# Shaping a minibinder against the loops of Dopa 4,5-dioxygenase

The surface of Dopa 4,5-dioxygenase covered by this binder is made of loops. They present tryptophan, proline and methionine side chains for nonpolar packing, with charged residues alongside. An 80-residue minibinder lays its second and third helices across this patch.

Target sequence: MTATDKQGLETTMDDGYTVESQHPPTDIEQVLEEEIKEYHFHIYFHQKNQKEHKEALELRDAVLRLRRAGAFVAVPLWRVNEWPMGPHPVGSYEIWCPTESFASVFSYLCQHHGSLSVLIHPLTRREGSDHSARSAWIGSPFPLDLSTLPILSKKIPLQYPSLGYGYSSTTTTPSTEERRRAGKELEQLLAQEPEAAPAPST

Starting binder: MTPEQQIRAMMAELKRLFKLLQGAEDPDEYDRLKRAVKKSALGINNFLSENGFSDPKVFAFFPEFDQLLADAWQFIEARD

Computed backbone of the complex, before any changes:
Amino acid sequence: MTATDKQGLETTMDDGYTVESQHPPTDIEQVLEEEIKEYHFHIYFHQKNQKEHKEALELRDAVLRLRRAGAFVAVPLWRVNEWPMGPHPVGSYEIWCPTESFASVFSYLCQHHGSLSVLIHPLTRREGSDHSARSAWIGSPFPLDLSTLPILSKKIPLQYPSLGYGYSSTTTTPSTEERRRAGKELEQLLAQEPEAAPAPST
Amino acid sequence: MTPEQQIRAMMAELKRLFKLLQGAEDPDEYDRLKRAVKKSALGINNFLSENGFSDPKVFAFFPEFDQLLADAWQFIEARD
């Protein structure tokens, strides 16, 4: 590698959040600014298992019908991988889902994934960790081939910005003052719950 | 190059790599060629996804690519 690898400027430093501490951040403006707003669900099926293949395609069809009926925003990619492709070690297809619909799609897939495994990952610039340390699974996890993924992308890839969801949303959010007021009210209500952990005072 | 010329070149490279993989006897060479085949296939898949609907001459490569991909993975599964 060039001179920057050994000691100079390490461009893969990542970023950037030079928080001094090893603690989870609690600066609300930072946390909300960095909030993940778009996700993929990947449905896996063993491509030569006829029962799994049929189950996977029926699930995809159901998601499409539910989107048409207004249940949630979910966008399966038109192409179904009938063989391993990129990081995906078996047959698979991708469903794009904005944060506005995440809970609804997650609820549906938790109940109706059948025998299939589902990878859930965020869409950020950190594609490798999005598919690994930052991911979750419904059903049994598969080992992915992460060597096919870039470690860091220049920008978050926007798939459907014209829909106005996720990172492309223009919905007004509560001000800092409104959030502080709502948080104080919630703490007052939870103070009456004997088993609820109280928030630290500082 | 036109998009058709690009996908044709990419398909030719995948075919070349697959032929080499089929003849590989050394386990280290086999593993290297398998990774090269996977990388080439991913590149073609991305190119077809980005260009195939806007260019009928590019879209026409989907059946050939799907068959080549199926052949490659069936070979890999039998050998591994």

All structures and outcomes here are computed predictions about the interface, and none has been checked by experiment. Each variant is made from the best design so far, called the reference, and compared with it. The starting binder is the first reference, and mutations carry forward only when a variant replaces the reference.

## A70I and W73I

In binder helix 3, Ala70 rests against target Trp83, while Trp73 packs against target Trp83 and Pro84 and hydrogen-bonds to the Pro84 backbone. Changing both to isoleucine is expected to reduce affinity sharply. No reliable bound arrangement emerges. Losing the indole ring and crowding position 70 are both plausible causes, and this variant cannot separate them.

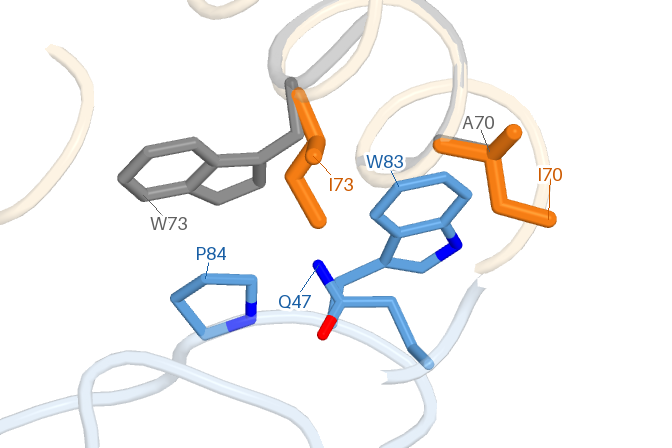
A70I and W73I are laid onto the reference pose near target Gln47, Trp83 and Pro84, with old side chains gray, new ones orange and target residues blue. Here and below, any dashes link polar atoms that lie close in one sampled model; some don't hold up in repeat predictions, and the text doesn't count them.

## L42S

Leu42, in binder helix 2, covers target Met85 and Gly86. With serine in its place, the variant scores below the reference. Ser42 only grazes those residues, suggesting that a short polar side chain leaves this part of the loop poorly covered.

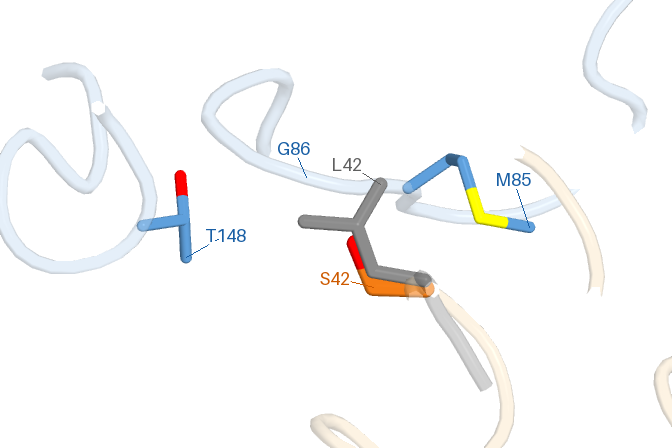
L42S is shown beside target Met85, Gly86 and Thr148.

## F53Q

Phe53 in binder helix 2 lies against target Trp78. Its mutation to glutamine is expected to enhance affinity, and the variant becomes the reference.

Gln53 still packs against Trp78, and hydrogen bonds appear elsewhere: binder Asn45 reaches target Asn81, and a backbone hydrogen bond links binder Ser49 with Trp78. A slimmer, more flexible side chain may let the helix settle into better hydrogen-bonding geometry.

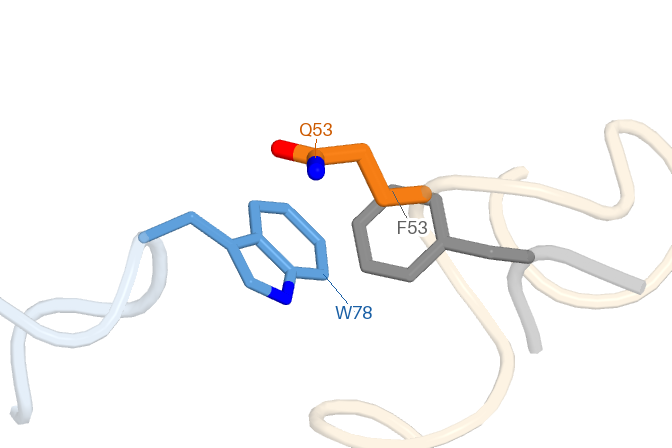
F53Q is shown beside target Trp78.

## L69I

Binder Leu69, in helix 3, touches target Trp83 and Met85 and here becomes isoleucine. The variant scores about level with the reference, which keeps its leucine. Ile69 meets the same partners, so the site appears to accept either branching pattern in a nonpolar side chain of this size.

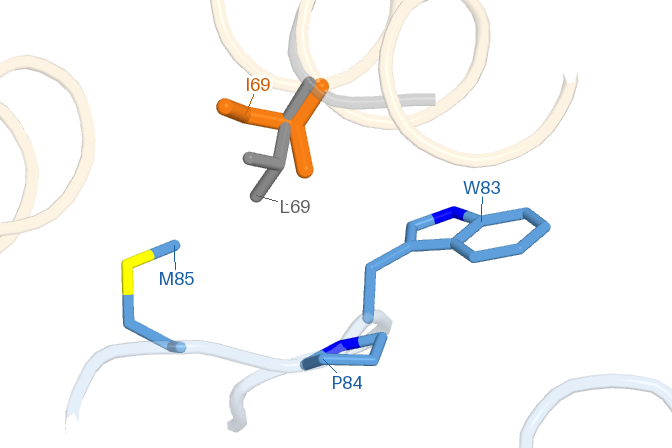
L69I appears with target Trp83, Pro84 and Met85.

## G52F

Gly52 in binder helix 2 makes only glancing contact with target Trp78. Phenylalanine here puts the variant far below the reference, and the complex can no longer be modelled with confidence. Glycine may leave clearance that a large ring would take away, although there are no dependable contacts to confirm this.

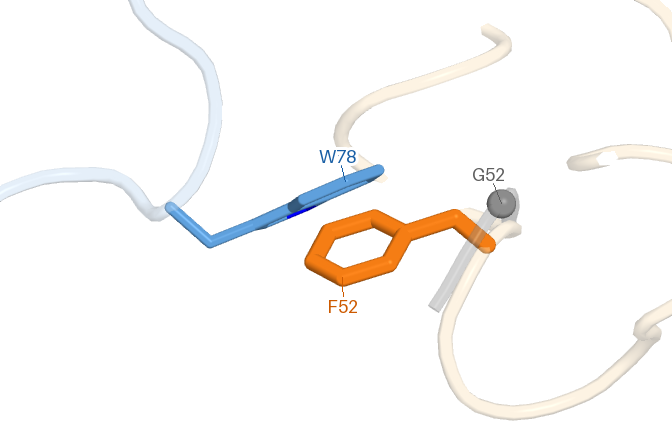
G52F is laid onto the reference pose beside target Trp78.

## L69D

Aspartate replaces binder Leu69, the neighbor of target Trp83 and Met85. A large loss of affinity is expected, and the binder finds no convincing placement. Burying a carboxylate among nonpolar groups means stripping away its water without supplying a partner, which probably accounts for the result.

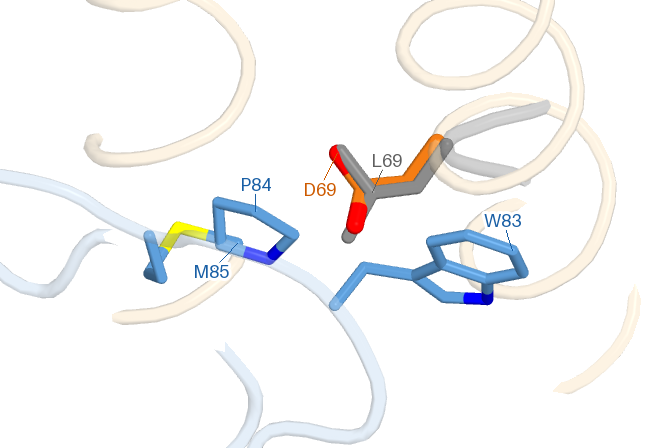
L69D is laid onto the reference pose near target Trp83, Pro84 and Met85.

## F65W

Phe65 in binder helix 3 packs against target Met85. The tryptophan variant scores far below the reference and yields no trustworthy bound structure. Although the mutation preserves aromatic character, the larger indole may not fit the space that holds a phenyl ring.

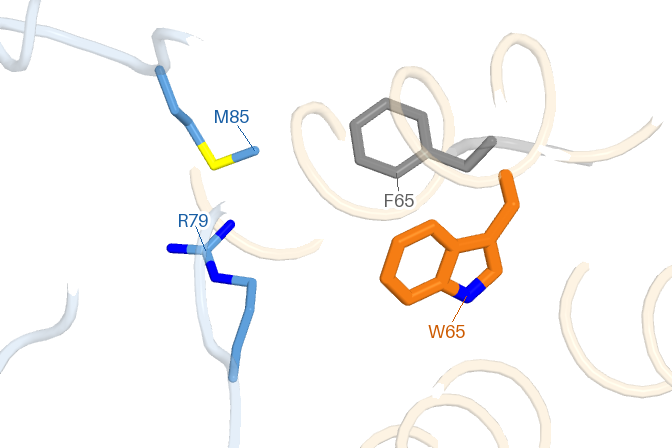
F65W is shown with target Arg79 and Met85.

## S49M and A70N

Binder Ser49 touches target Leu77 and shares a backbone hydrogen bond with Trp78, while binder Ala70 meets target Trp83. Mutating them to methionine and asparagine, respectively, is expected to reduce affinity greatly.

The binder adopts a different pose, with Met49 against target Pro141, Phe142 and Pro143, and Asn70 against target His46. These new contacts probably signal that the original fit is disrupted, though either mutation could be responsible.

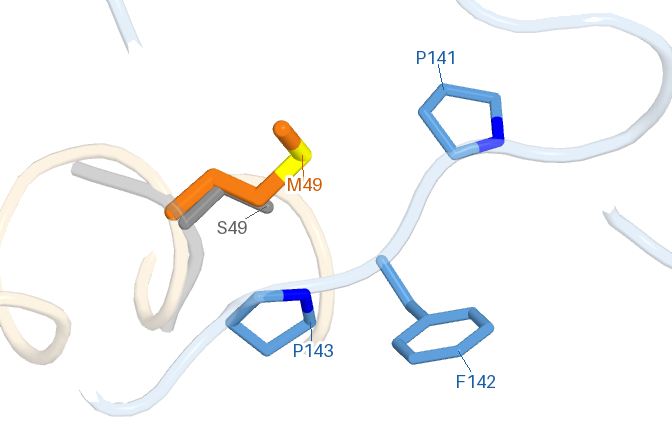
S49M is shown near target Pro141, Phe142 and Pro143, with the old binder laid onto the new pose.

## K38R

Lys38 in binder helix 2 forms a salt bridge with target Asp145. With arginine there, the design scores far below the reference.

Arg38 keeps the salt bridge, packs against Asp145 and hydrogen-bonds to the target Gly86 backbone. Binder Phe65 also gains contact with target Arg79. These contacts do not explain the decline, a reminder that added interactions need not improve a design.

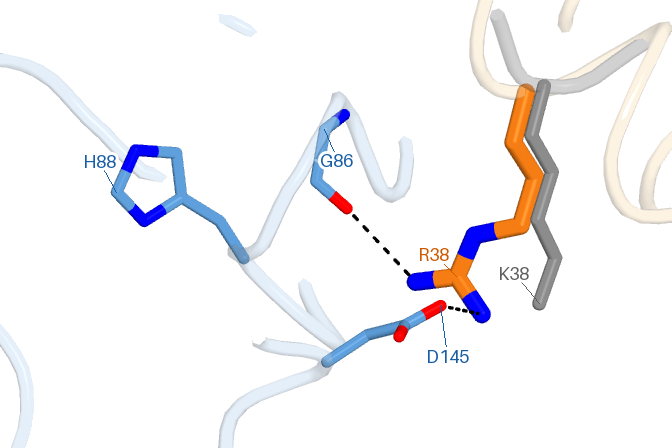
K38R appears with target Gly86, His88 and Asp145.

## A41E

Ala41 in binder helix 2 just brushes target Met85. Glutamate at this position is expected to reduce affinity severely, and no well-defined complex is predicted. The likely difficulty is a charge placed beside the nonpolar methionine side chain.

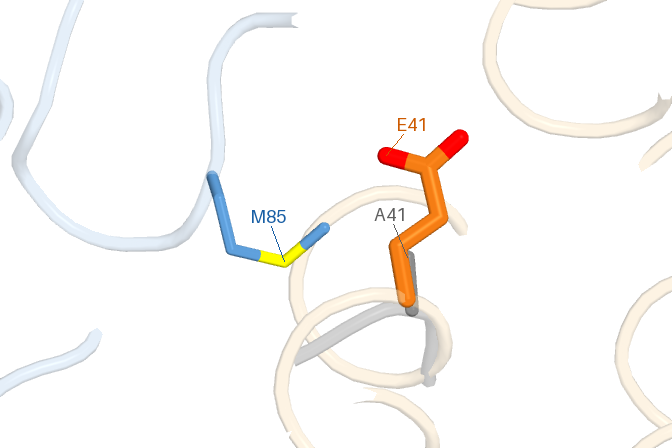
A41E is laid onto the reference pose beside target Met85.

## Q53F and L69W

Binder Gln53, against target Trp78, reverts to phenylalanine, while binder Leu69, against target Trp83 and Met85, becomes tryptophan. The pair scores far below the reference.

Phe53 still meets Trp78. Trp69 retains Met85 and hydrogen-bonds to the target Pro84 backbone, but loses Trp83. The reversion undoes a favorable mutation, so bulk at position 69 may explain only part of the drop.

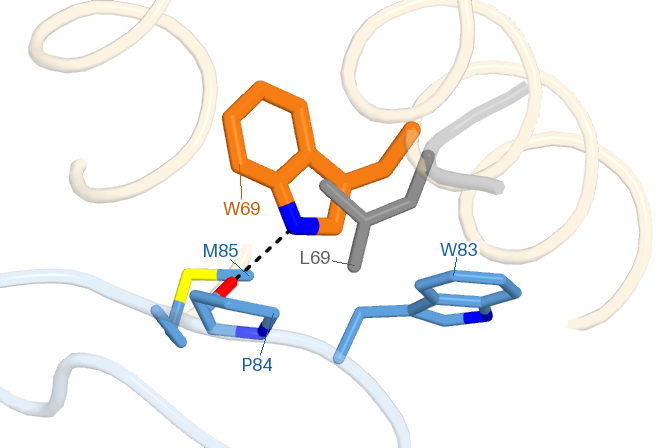
L69W is shown with target Trp83, Pro84 and Met85.

## L69F

Phenylalanine alone now replaces binder Leu69 beside target Trp83 and Met85. Predicted affinity falls steeply. Phe69 touches both residues, so no missing partner accounts for this. Since isoleucine is tolerated, the rigid ring is probably too large or poorly shaped for the space.

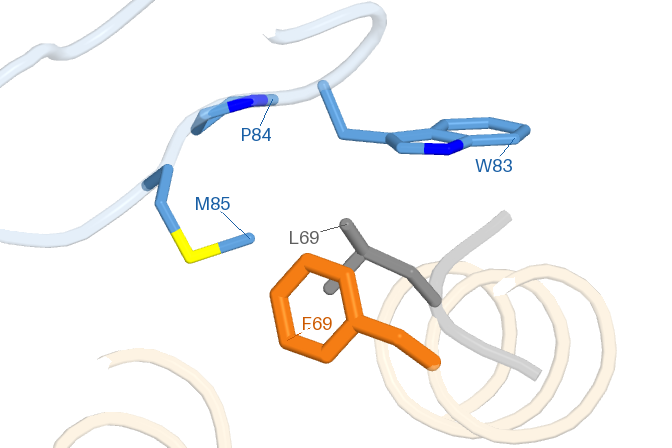
L69F appears with target Trp83, Pro84 and Met85.

## L42F, N45F, L48R and F65Y

Binder Leu42 covers target Met85 and Gly86, and binder Asn45 touches Met85 while hydrogen-bonding to target Arg79 and Asn81. Both become phenylalanine. Binder Leu48, which grazes target Trp78, becomes arginine, and binder Phe65, against Met85, becomes tyrosine. Together they score below the reference.

Phe42 extends its reach to target Pro87, Thr148 and Leu149, and Phe45 lies against target Leu77, Arg79 and Met85. Arg48 forms a salt bridge with target Glu94, Tyr65 adds contact with Arg79, and binder Gln74 meets target Trp83. However, the Asn45 hydrogen bonds vanish, as do the links from binder Ser49 and Gln53 to Trp78. The broader packing apparently fails to repay these losses.

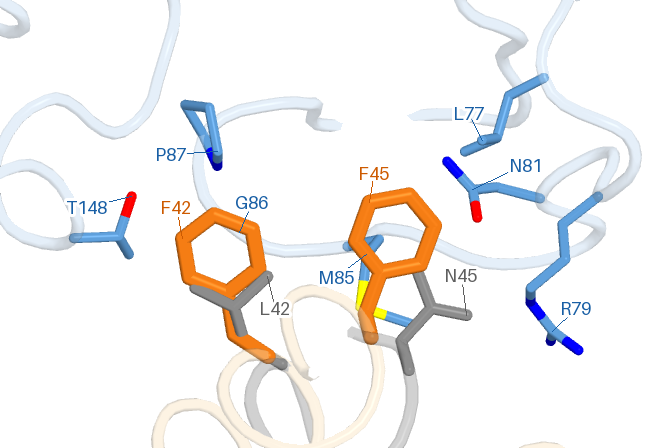
L42F and N45F are shown with target Leu77, Arg79, Asn81, Met85, Gly86, Pro87 and Thr148.

## R35L, S49N, N51H and L69I

Arg35 and Asn51 in binder helix 2, neither in consistent contact with the target, become leucine and histidine. Binder Ser49, which engages target Leu77 and Trp78, becomes asparagine, and binder Leu69, beside target Trp83 and Met85, becomes isoleucine. This combination scores above the reference, and all four mutations carry forward.

Leu35 now packs against target Ser147, and binder Lys39 against target Thr148. Asn49 keeps the backbone hydrogen bond with Trp78 but not the Leu77 contact, His51 remains disengaged, and Ile69 retains its partners. Extending the interface along helix 2 may supply the gain, although only L69I has been tested alone, and it was neutral.

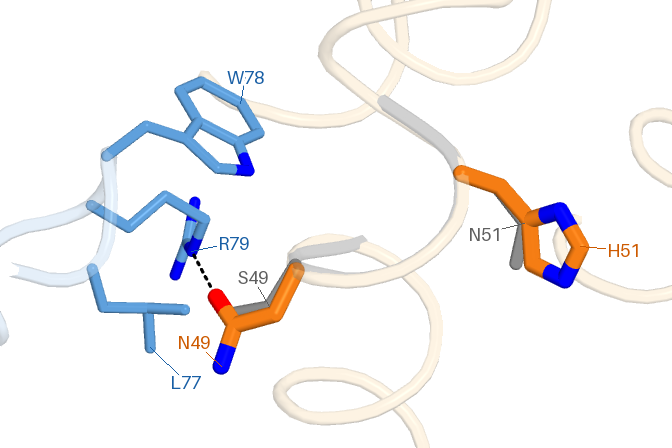
S49N and N51H appear with target Leu77, Trp78 and Arg79.

## F59M and W73F

In binder helix 3, Phe59 rests on target Trp78, and Trp73 holds target Trp83 and Pro84. Substituting methionine and phenylalanine, respectively, is expected to reduce affinity drastically. The binder's position becomes uncertain. Phenylalanine cannot donate the hydrogen bond to the Pro84 backbone, but losing the ring at position 59 may matter as well.

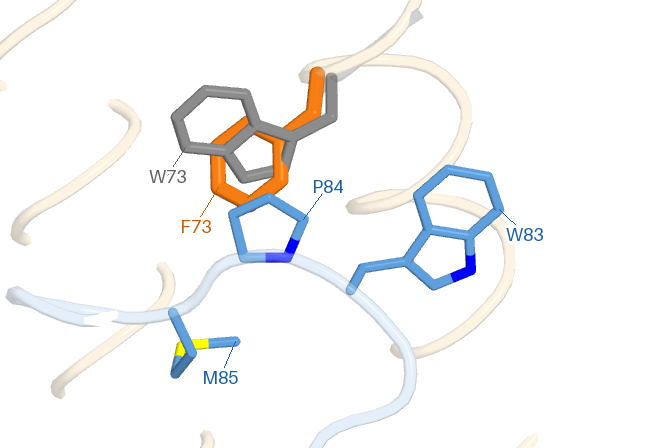
W73F is laid onto the reference pose near target Trp83, Pro84 and Met85.

## G52W, F59Y, A70F and W73Y

Near target Trp78, binder Gly52 becomes tryptophan and Phe59 becomes tyrosine. Against target Trp83, binder Ala70 becomes phenylalanine, and Trp73, which also engages target Pro84, becomes tyrosine. The variant falls far below the reference, with no credible docking geometry. Large rings at two small positions suggest crowding, though the individual effects cannot be resolved.

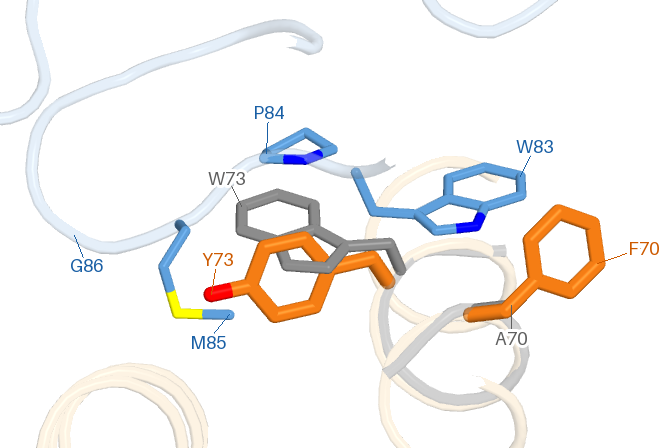
W73Y and A70F are laid onto the reference pose near target Trp83, Pro84, Met85 and Gly86.

## A41L and F62V

Binder Ala41, at the edge of target Met85, becomes leucine, while Phe62 in binder helix 3, against target Arg79, becomes valine. These mutations are expected to enhance affinity, and both enter the reference.

Leu41 packs against Met85, which binder Phe65 no longer does, and Val62 only skims target Trp78 and Arg79. Leucine plausibly offers the methionine a nonpolar partner where glutamate could not. The smaller valine may also ease the fit, so neither mutation takes sole credit.

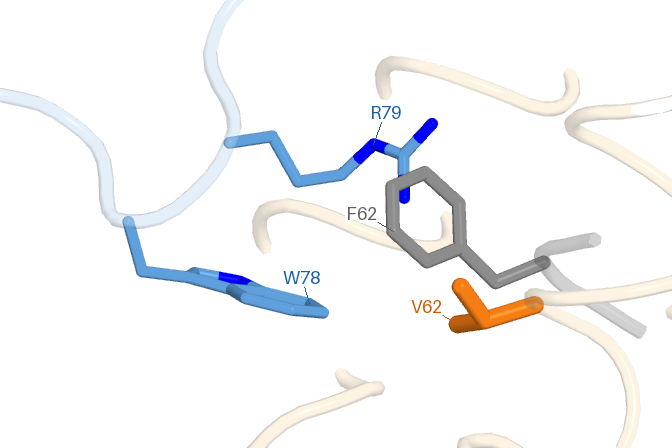
F62V is shown with target Trp78 and Arg79.

## L42A, N49S, F59A and W73F

Alanine replaces binder Leu42, on target Met85 and Gly86, and binder Phe59, on target Trp78. Binder Asn49, now contacting target Leu77, Trp78 and Arg79, returns to serine, and binder Trp73, on target Trp83 and Pro84, becomes phenylalanine. The result scores below the reference.

Ala42 scarcely reaches its partners, Ala59 has no stable contact, and Ser49 loses Arg79. Phe73 preserves the packing without the hydrogen bond, so a bound pose is possible without tryptophan here. Binder Leu41 also leaves Met85, and binder Leu48 loses a backbone hydrogen bond with Trp78. Several small losses probably add up.

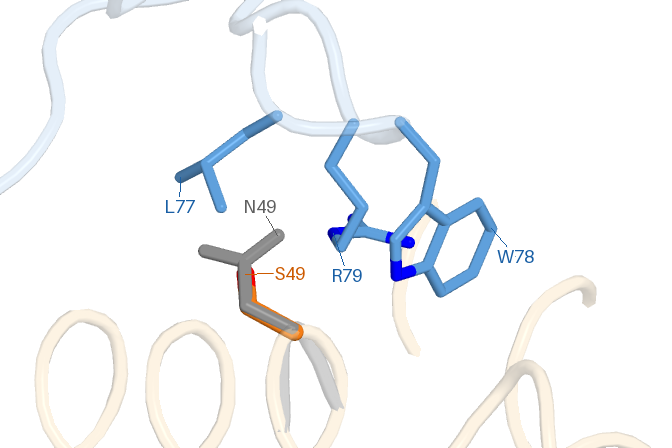
N49S appears with target Leu77, Trp78 and Arg79.

## The design with R35L, A41L, S49N, N51H, F53Q, F62V and L69I

The best design of the series is the reference established by A41L and F62V. It scores far above the starting binder, and its interface is predicted with confidence.

Final binder: MTPEQQIRAMMAELKRLFKLLQGAEDPDEYDRLKLAVKKSLLGINNFLNEHGQSDPKVFAFVPEFDQLIADAWQFIEARD

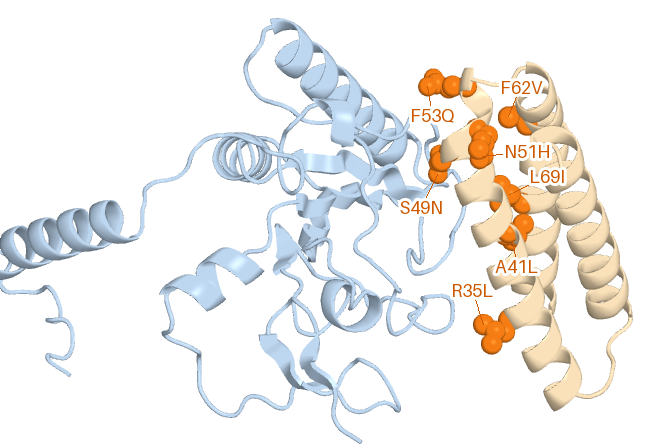
The final complex shows the target in pale blue and the binder in pale orange, with side chains that differ from the start as orange spheres.

The predictions favor medium-sized aliphatic side chains around target Met85: leucine at binder positions 41 and 42, and isoleucine or leucine at 69. Target Trp83 and Pro84 appear best served by a small residue at 70 and tryptophan at 73, though those positions were changed only in combination. Around target Trp78, Arg79 and Asn81, the favored binder combines packing by Gln53 and Phe59 with hydrogen bonds from Asn45 and backbone hydrogen bonds at 48 and 49.

Binder Lys38, Asp66 and Glu77 complement target Asp145, Arg79 and Lys48, respectively, while binder Leu35 and Lys39 extend the interface to target Ser147 and Thr148. The predictions disfavor negative charge at binder positions 41 and 69, aromatic rings at 52 and 69, tryptophan at 65, arginine at 38 and a short side chain at 42.